# Mutating a nanobody against a Bacteroidota response regulator

The surface covered by the starting nanobody combined helices and loops of its target, a response regulator transcription factor from Bacteroidota. It offered a hydrophobic helical patch, exposed loop backbone, and both acidic and basic side chains. Structures and outcomes alike were computed rather than measured, each effect coming from a comparison of predicted interfaces.

Target sequence: MKNKRSGEKILIIEDDRELNRNIKEALVAENMQVETVYDGLLAERILSKSQFDCILLDINLPGKNGFDLAKDFRTHNIATPILMISAFSELEDKVHGYEMGADDYITKPFYMRELILKINSLIKRSQNIPVDLQENEIIIAHY

Starting nanobody: EVQLVESGGGVVQPGGSLRLSCVASRIDVSRRWMAWYRQTPGNQRDWLATILRLGTLVYADSVKGRFTVSRDNAKNTVYLQMNSLRPEDTALYYCRDLLHDYWGQGTLVTVSS

Predicted structure:
């Protein structure tokens, strides 16, 4: 039998072990490939070595907070979707996440179905950005 | 070298409409987090609306339902359509590239009877 196409690859960056596991289990049930990390500095190292189709990023992390991690990641990668996860629901906190390069924001507590729908929407919209227009080929895309 | 140039400001009666433009150079607005702010004298710039890189639109409560942000990728331009304008909307309006913190020089909107 020919190999199945791999599912989308997701990185979960969340220090709450139980929540991280629950998210992982839900995403694996959706045929996604999931990596998990519990620390902002470890997450930064993983992101320097591996490519993902979507990043789930909690703001409150040991090592390096999620806002700083997103900002630093965006200096090198503007394409990979980032979904921020936070207990903070104020519009100001969401706007701050967007200023750091998040593509969407979900507040705790959330339904797993809502999370999955947001992940799928971000991946789909990211794939609909002109993929022929890589960051390093902007001049070609202009014409 | 990035430049953001706002235009379309002017004087309008209460209840009127204006469309602001922000023309970008040296960046591609279709791949950016682009936002509109406004400022009255003596105050900090207030965030109004953002068009996220992937197309999601976000608005401050004070303008939701009255203002619409959009972009035209062919013209490398971001727009702010402002409807049902009020005297308190009188301000200098700026566009901003959020991620790289580039700002335009602003365009003045005056709403007076």
């Amino acid at each position: 039998m020919k190999n199945k196409r791999s599912g989308e690859k997701i990185l979960i960056i969340e220090d709450d072990r139980e929540l991280n596991r629950n998210i992982k289990e839900a995403l694996v049930a959706e045929n996604m490939q999931v990596e998990t990390v519990y620390d902002g500095l470890l997450a930064e190292r993983i992101l320097s070595k591996s490519q993902f189709d979507c990043i789930l990023l909690d703001i409150n992390l040991p090592g390096k907070n999620g806002f700083d991690l997103a900002k630093d990641f965006r200096t090198h990668n503007i394409a990979t979707p980032i979904l921020m996860i936070s207990a903070f629901s104020e519009l100001e906190d969401k706007v701050h996440g967007y200023e750091m390069g998040a593509d969407d924001y979900i507040t705790k507590p959330f339904y797993m179905r809502e999370l999955i729908l947001k992940i799928n929407s971000l991946i789909k919209r990211s794939q609909n950005i002109p993929v022929d227009l890589q960051e390093n080929e902007i001049i070609i895309a202009h014409y | 070298e990035v430049q953001l140039v706002e235009s379309g400001g002017g004087v309008v009666q209460p209840g009127g409409s204006l469309r602001l433009s922000c023309v970008a150079s040296r960046i591609d607005v279709s791949r950016r987090w682009m936002a509109w702010y406004r400022q009255t004298p003596g105050n900090q710039r207030d965030w109004l609306a953002t068009i996220l890189r992937l197309g999601t639109l976000v608005y401050a409560d004070s303008v939701k339902g009255r203002f619409t942000v959009s972009r035209d990728n062919a013209k490398n331009t971001v727009y702010l359509q402002m409807n049902s304008l009020r005297p308190e909307d009188t301000a200098l309006y700026y566009c901003r590239d959020l991620l790289h913190d580039y700002w335009g020089q602003g365009t003045l909107v005056t709403v007076s009877s």

Numbering ran sequentially along each chain, without an antibody scheme. Initially, binder Trp47 lay against target Leu91 and Val95, binder Trp33 hydrogen-bonded to the backbone of target Ala102, and binder Arg53 and Arg96 formed salt bridges with target Asp103 and Glu99, respectively. Each variant was made from the incumbent, the best binder design so far.

## p.Arg53Tyr + p.Thr56Tyr + p.Val58Trp + p.Leu98Asn

Following these mutations, the target was predicted to be bound far worse than by the starting design. No reliable pose emerged. Tyrosine could not reproduce the salt bridge from binder Arg53 to target Asp103, and the added rings may have crowded CDR2, but neither cause was isolated.

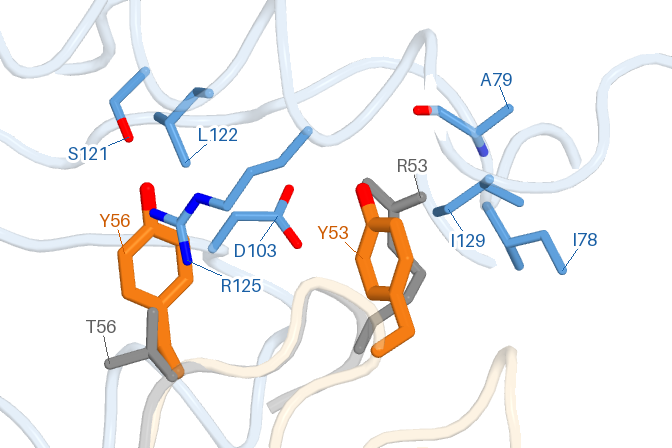
Mutations p.Arg53Tyr + p.Thr56Tyr are overlaid on the earlier pose, with old side chains gray, new ones orange and target residues, including Asp103 and Arg125, blue. Dashes in these pictures mark polar contacts in a single prediction; the description keeps to bonds found in a majority of the models.

## p.Arg31Leu + p.Leu54Phe + p.His100Phe

This combination, which improved predicted binding, became the incumbent. Binder Leu31 met target Ile129, Phe54 added target Leu122 and Ile129, and Phe100 reached target Ile78. Together, these hydrophobic contacts perhaps outweighed the lost hydrogen bond between binder Thr56 and target Arg125.

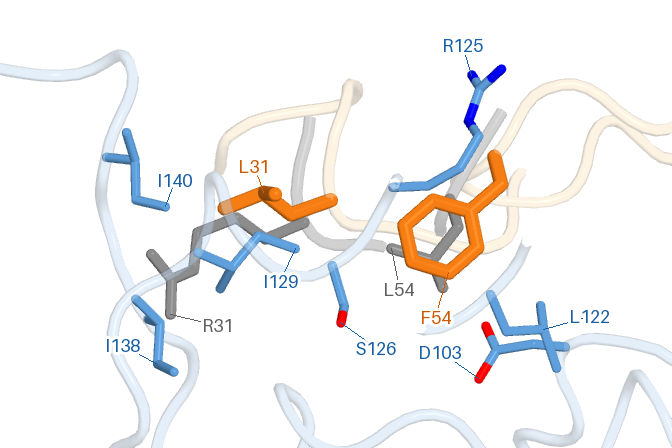
Mutations p.Leu54Phe + p.Arg31Leu appear with target Leu122, Arg125 and Ile129.

## p.Asp28Thr + p.Phe54Leu + p.Val58Ile + p.Phe100His

Following these changes, the modelled complex showed impaired binding, and the incumbent stayed. The two reversions gave up contacts with target Leu122 and Ile78. Binder Thr28 gained target Glu137 and Thr56 recovered its hydrogen bond, apparently without compensating.

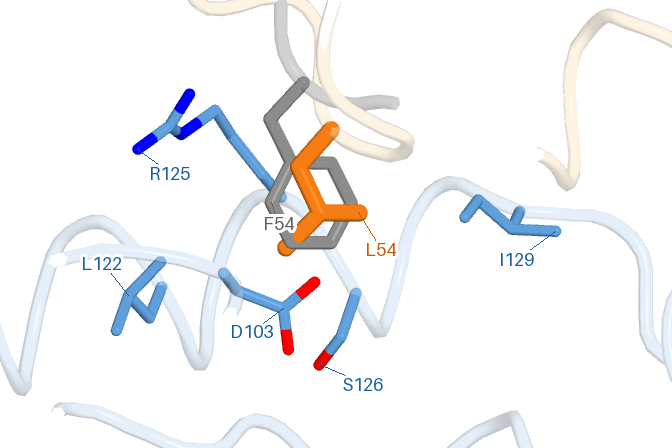
Mutation p.Phe54Leu appears with target Asp103, Leu122 and Arg125.

## p.Asp28Ser + p.Phe54Leu + p.Leu99Ile

Relative to the incumbent, this variant was expected to bind far worse and was dropped. Binder Phe54 had rested on the target helix bearing Leu122, and Leu99 on target Arg74 and Ile78. Without a dependable new pose, the contacts could not explain so large a loss.

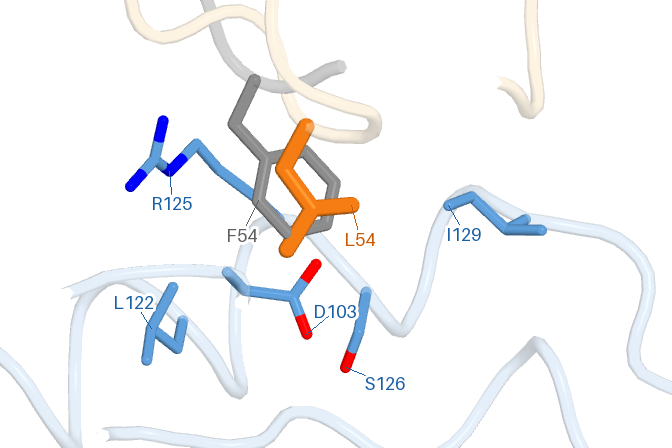
Target Leu122, Ser126 and Ile129 are drawn around p.Phe54Leu.

## p.Asp28Gln + p.Arg32Tyr + p.Leu52Val + p.Leu98Arg

With these mutations, the target was predicted to be bound about as well as by the incumbent, which remained. Binder position 32 traded a salt bridge with target Glu137 for packing on target Ile78, while binder Arg98 gained a bridge to target Glu99. The changes may have offset each other.

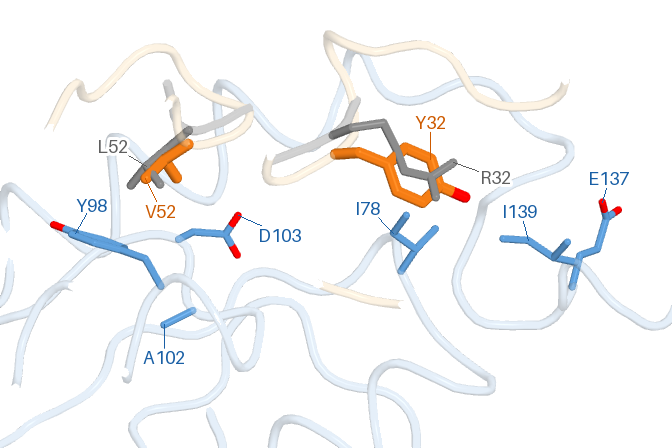
Mutations p.Leu52Val + p.Arg32Tyr appear with target Ile78, Tyr98 and Glu137.

## p.Asp28Ser + p.Phe54Leu + p.Leu57Glu + p.Leu99Ile

This set, which greatly worsened computed binding, was discarded. It repeated an earlier unfavorable trio and added a charge at binder position 57, previously without lasting target contact. The pose was again uncertain, leaving the glutamate's own effect unknown.

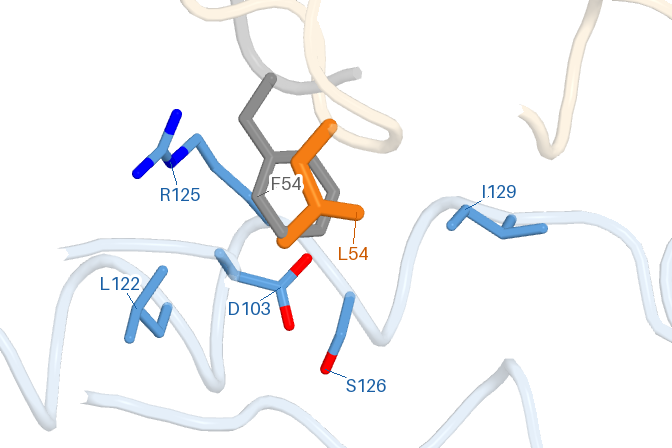
Mutation p.Phe54Leu is shown beside target Asp103, Arg125 and Ser126.

## p.Leu31Ile + p.Leu52Ala + p.Leu99Ile + p.Tyr102Leu

Following these mutations, the complex showed improved predicted binding, and all were carried forward. Binder Ile31 added target Leu133. The smaller Ala52 still touched target Tyr98, possibly making room for binder Thr56, which now met that ring too. Binder Ile99 only grazed the target, and Leu102 made no steady contact. No single mutation could be credited.

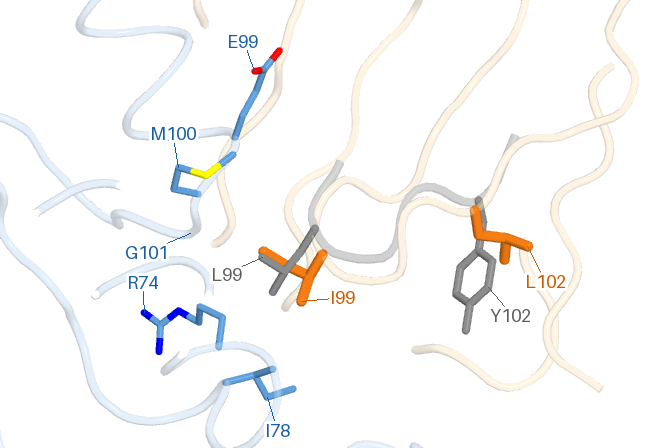
Mutations p.Leu99Ile + p.Tyr102Leu appear with target Arg74, Ile78 and Glu99.

## p.Phe54Leu + p.Val58Ile + p.Leu98Val + p.Phe100His

Relative to the new incumbent, this variant was expected to bind about the same and was not adopted. The pose shifted, with binder Leu54 adding target Pro81 and Ile58 adding target Lys94, while binder Val98 kept target Glu99. These extra contacts brought no evident net benefit.

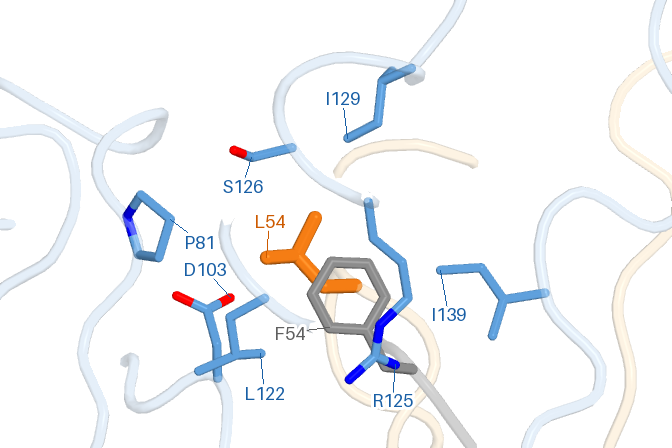
Target Pro81, Asp103 and Leu122 are drawn around p.Phe54Leu.

## p.Asp28Ser + p.Phe54Leu + p.Thr56Gly + p.Phe100His

After these changes, the target was predicted to be held about as well as by the incumbent, which stayed. Binder Gly56 largely lost target Tyr98, while Ser28 gained a backbone hydrogen bond to target Glu137. Binder Ser28, Leu54 and Ile99, earlier so unfavorable together, were all present here, suggesting that their effect depended on the surrounding sequence.

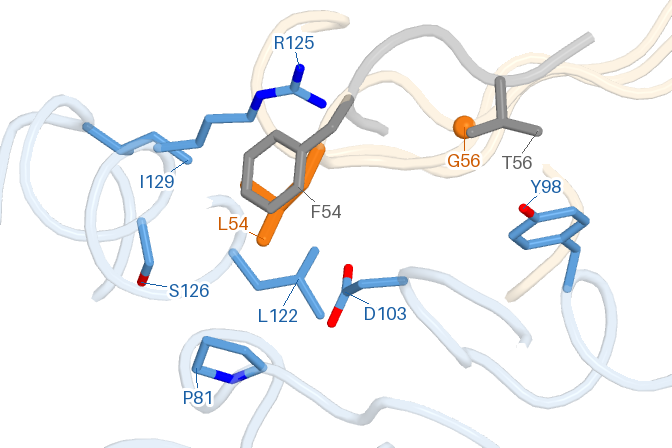
Mutations p.Phe54Leu + p.Thr56Gly appear with target Tyr98, Asp103 and Arg125.

## p.Ala52Tyr

This mutation, which sharply worsened modelled binding, was rejected. Alanine had sat against target Tyr98, whereas tyrosine yielded no trustworthy pose. Since leucine and valine had also been accommodated here, the long, rigid ring probably exceeded the available space.

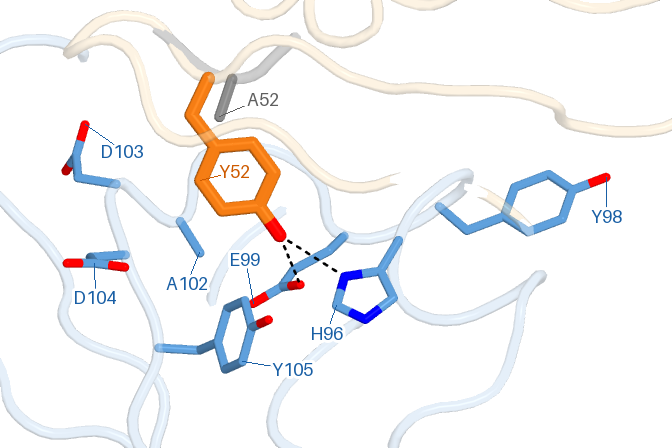
Mutation p.Ala52Tyr is shown beside target Tyr98, Ala102 and Asp103.

## p.Phe54Leu

Following p.Phe54Leu alone, the complex showed essentially unchanged predicted binding, and phenylalanine was retained. Leucine preserved the packing on target Asp103, Leu122, Arg125 and Ser126 and added target Pro81. The backbone hydrogen bond to target Arg125 also survived, so aromaticity seemed dispensable in this background.

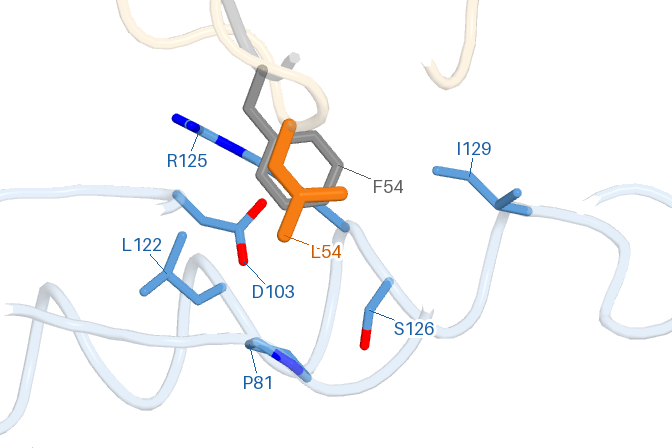
Mutation p.Phe54Leu appears with target Pro81, Leu122 and Arg125.

## p.Asp28His + p.Trp33Lys + p.Thr50Tyr

Compared with the incumbent, this variant was expected to bind far worse and was set aside. It could not be placed reliably. Binder Trp33 had packed against target Arg74, Gly101 and Ala102, and lysine would replace that broad ring with a positive charge near the arginine. Binder Tyr50 may also have crowded target Tyr98, which threonine had merely brushed.

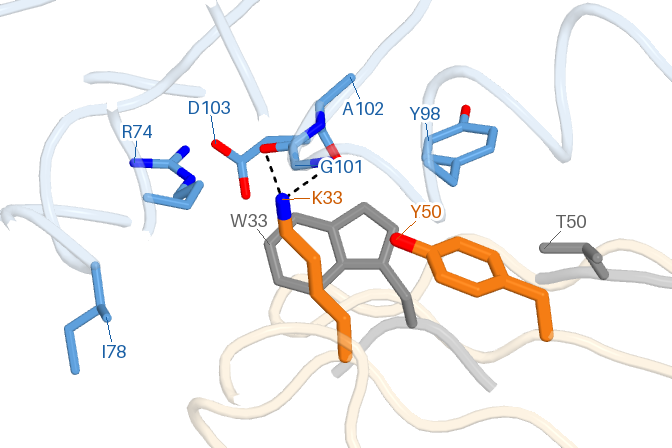
Mutations p.Trp33Lys + p.Thr50Tyr appear with target Arg74, Tyr98 and Ala102.

## p.Ser30Pro + p.Ile31Phe + p.Phe54Met + p.Phe100Ile

Following these mutations, the target was predicted to be bound worse than by the incumbent, which was kept. Binder Pro30 gained target Leu133, Phe31 added target Pro130, and Met54 added target Pro81 to the former phenylalanine's partners. The contacts did not account for the decline.

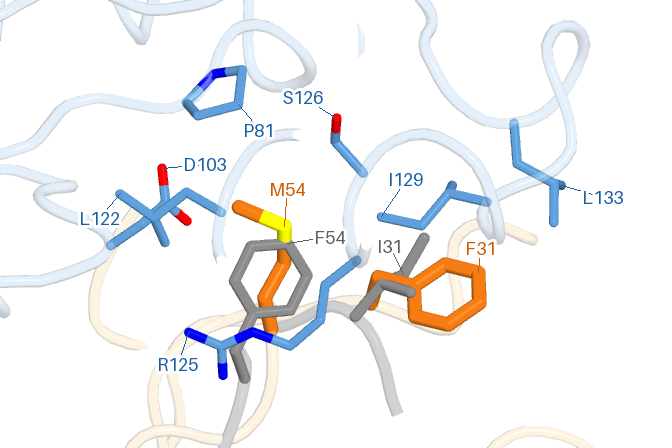
Mutations p.Phe54Met + p.Ile31Phe appear with target Pro81, Ile129 and Leu133.

## p.Arg53Phe + p.Leu98His + p.Phe100Arg

This combination, which severely worsened computed binding, was dropped. No credible pose was found. Phenylalanine could supply neither binder Arg53's salt bridge to target Asp103 nor its hydrogen bonds to the target backbone at Ile78 and Ala79, a plausible but unisolated cause.

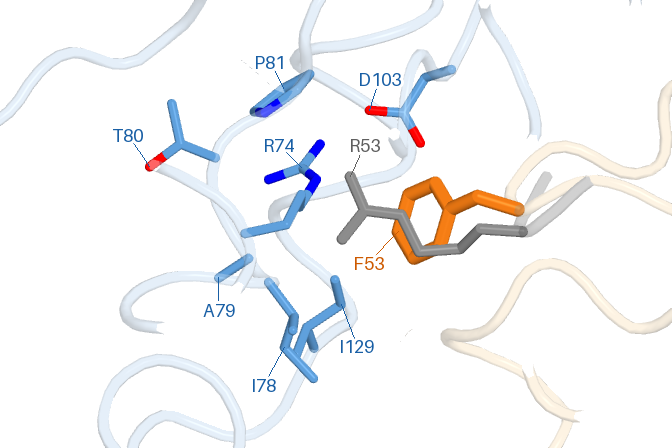
Mutation p.Arg53Phe is overlaid on the earlier pose beside target Ile78, Ala79 and Asp103.

## p.Asp28Met + p.Arg53Tyr + p.Phe54His

After these changes, the complex showed greatly impaired predicted binding, and the incumbent stood. As with every variant lacking binder Arg53, the pose was unresolved. Placing a more polar histidine near target Leu122 may have compounded the loss of the salt bridge.

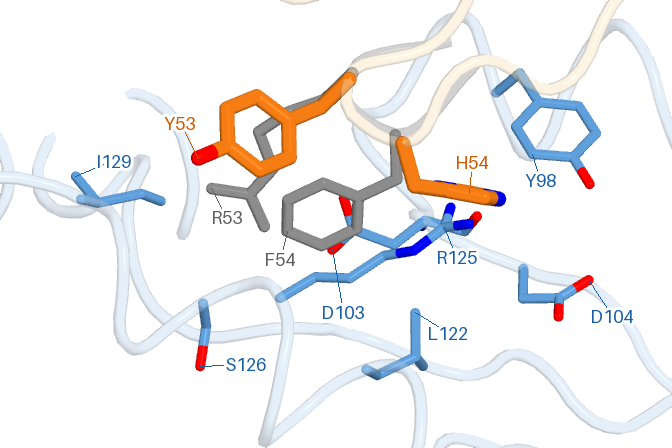
Mutations p.Phe54His + p.Arg53Tyr are overlaid on the earlier pose beside target Asp103, Leu122 and Arg125.

## p.Thr56Ser

Relative to the incumbent, p.Thr56Ser was expected to bind about equally and was not retained. Serine kept the contact with target Tyr98, which binder Trp33 now also reached. Threonine's methyl group apparently contributed little.

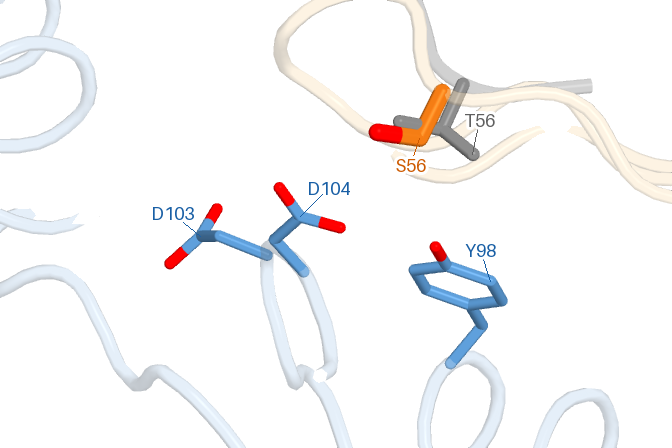
Target Tyr98, Asp103 and Asp104 are drawn around p.Thr56Ser.

## p.Val58Leu

Following p.Val58Leu, the target was predicted to be bound far better than by the incumbent, and the mutation was kept. Valine had touched target Leu91 and Tyr98; leucine also reached target Val95, while binder Trp33 gained target Tyr98. Branching farther from the backbone probably let leucine fill this hydrophobic patch, whereas isoleucine, tried only in combinations, had not reached target Val95.

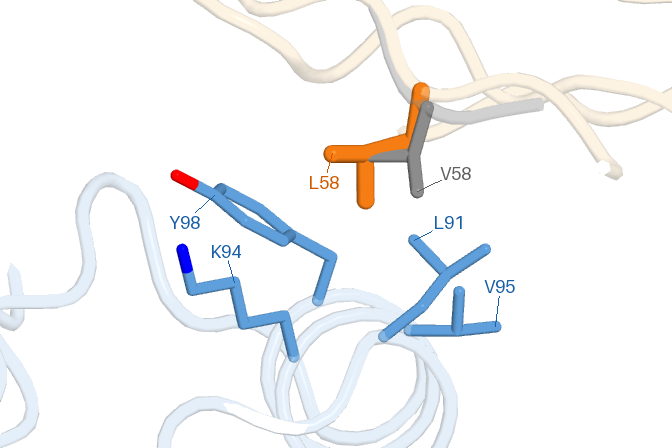
Mutation p.Val58Leu appears with target Leu91, Lys94, Val95 and Tyr98.

## The resulting design and its interface

The best design overall carried p.Arg31Ile + p.Leu52Ala + p.Leu54Phe + p.Val58Leu + p.Leu99Ile + p.His100Phe + p.Tyr102Leu. Its interface was confidently modelled, and its predicted binding far exceeded that of the start.

Final sequence: EVQLVESGGGVVQPGGSLRLSCVASRIDVSIRWMAWYRQTPGNQRDWLATIARFGTLLYADSVKGRFTVSRDNAKNTVYLQMNSLRPEDTALYYCRDLIFDLWGQGTLVTVSS

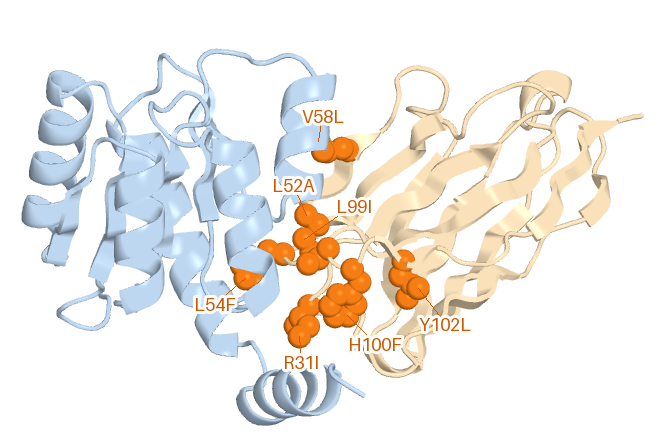
The whole final complex shows the target in pale blue and the binder in pale orange, with side chains that differ from the start as orange spheres.

The predictions favored hydrophobic coverage of target Leu91, Val95 and Tyr98, most clearly by leucine at binder position 58, alongside binder Trp47 and a compact residue at 52. On the target's Leu122 to Leu133 stretch, they favored an aliphatic residue at binder position 31 and phenylalanine at 54, where leucine served equally only in the later background.

The favored designs also retained binder Trp33 against the target loop at Gly101, Arg53 paired with target Asp103, and Arg96 paired with target Glu99, although the first two were never mutated alone and the last was never varied. Binder position 56 tolerated smaller residues. The changes to avoid were a bulky ring at binder position 52 and, less certainly, aromatic replacements for Arg53 or lysine in place of Trp33.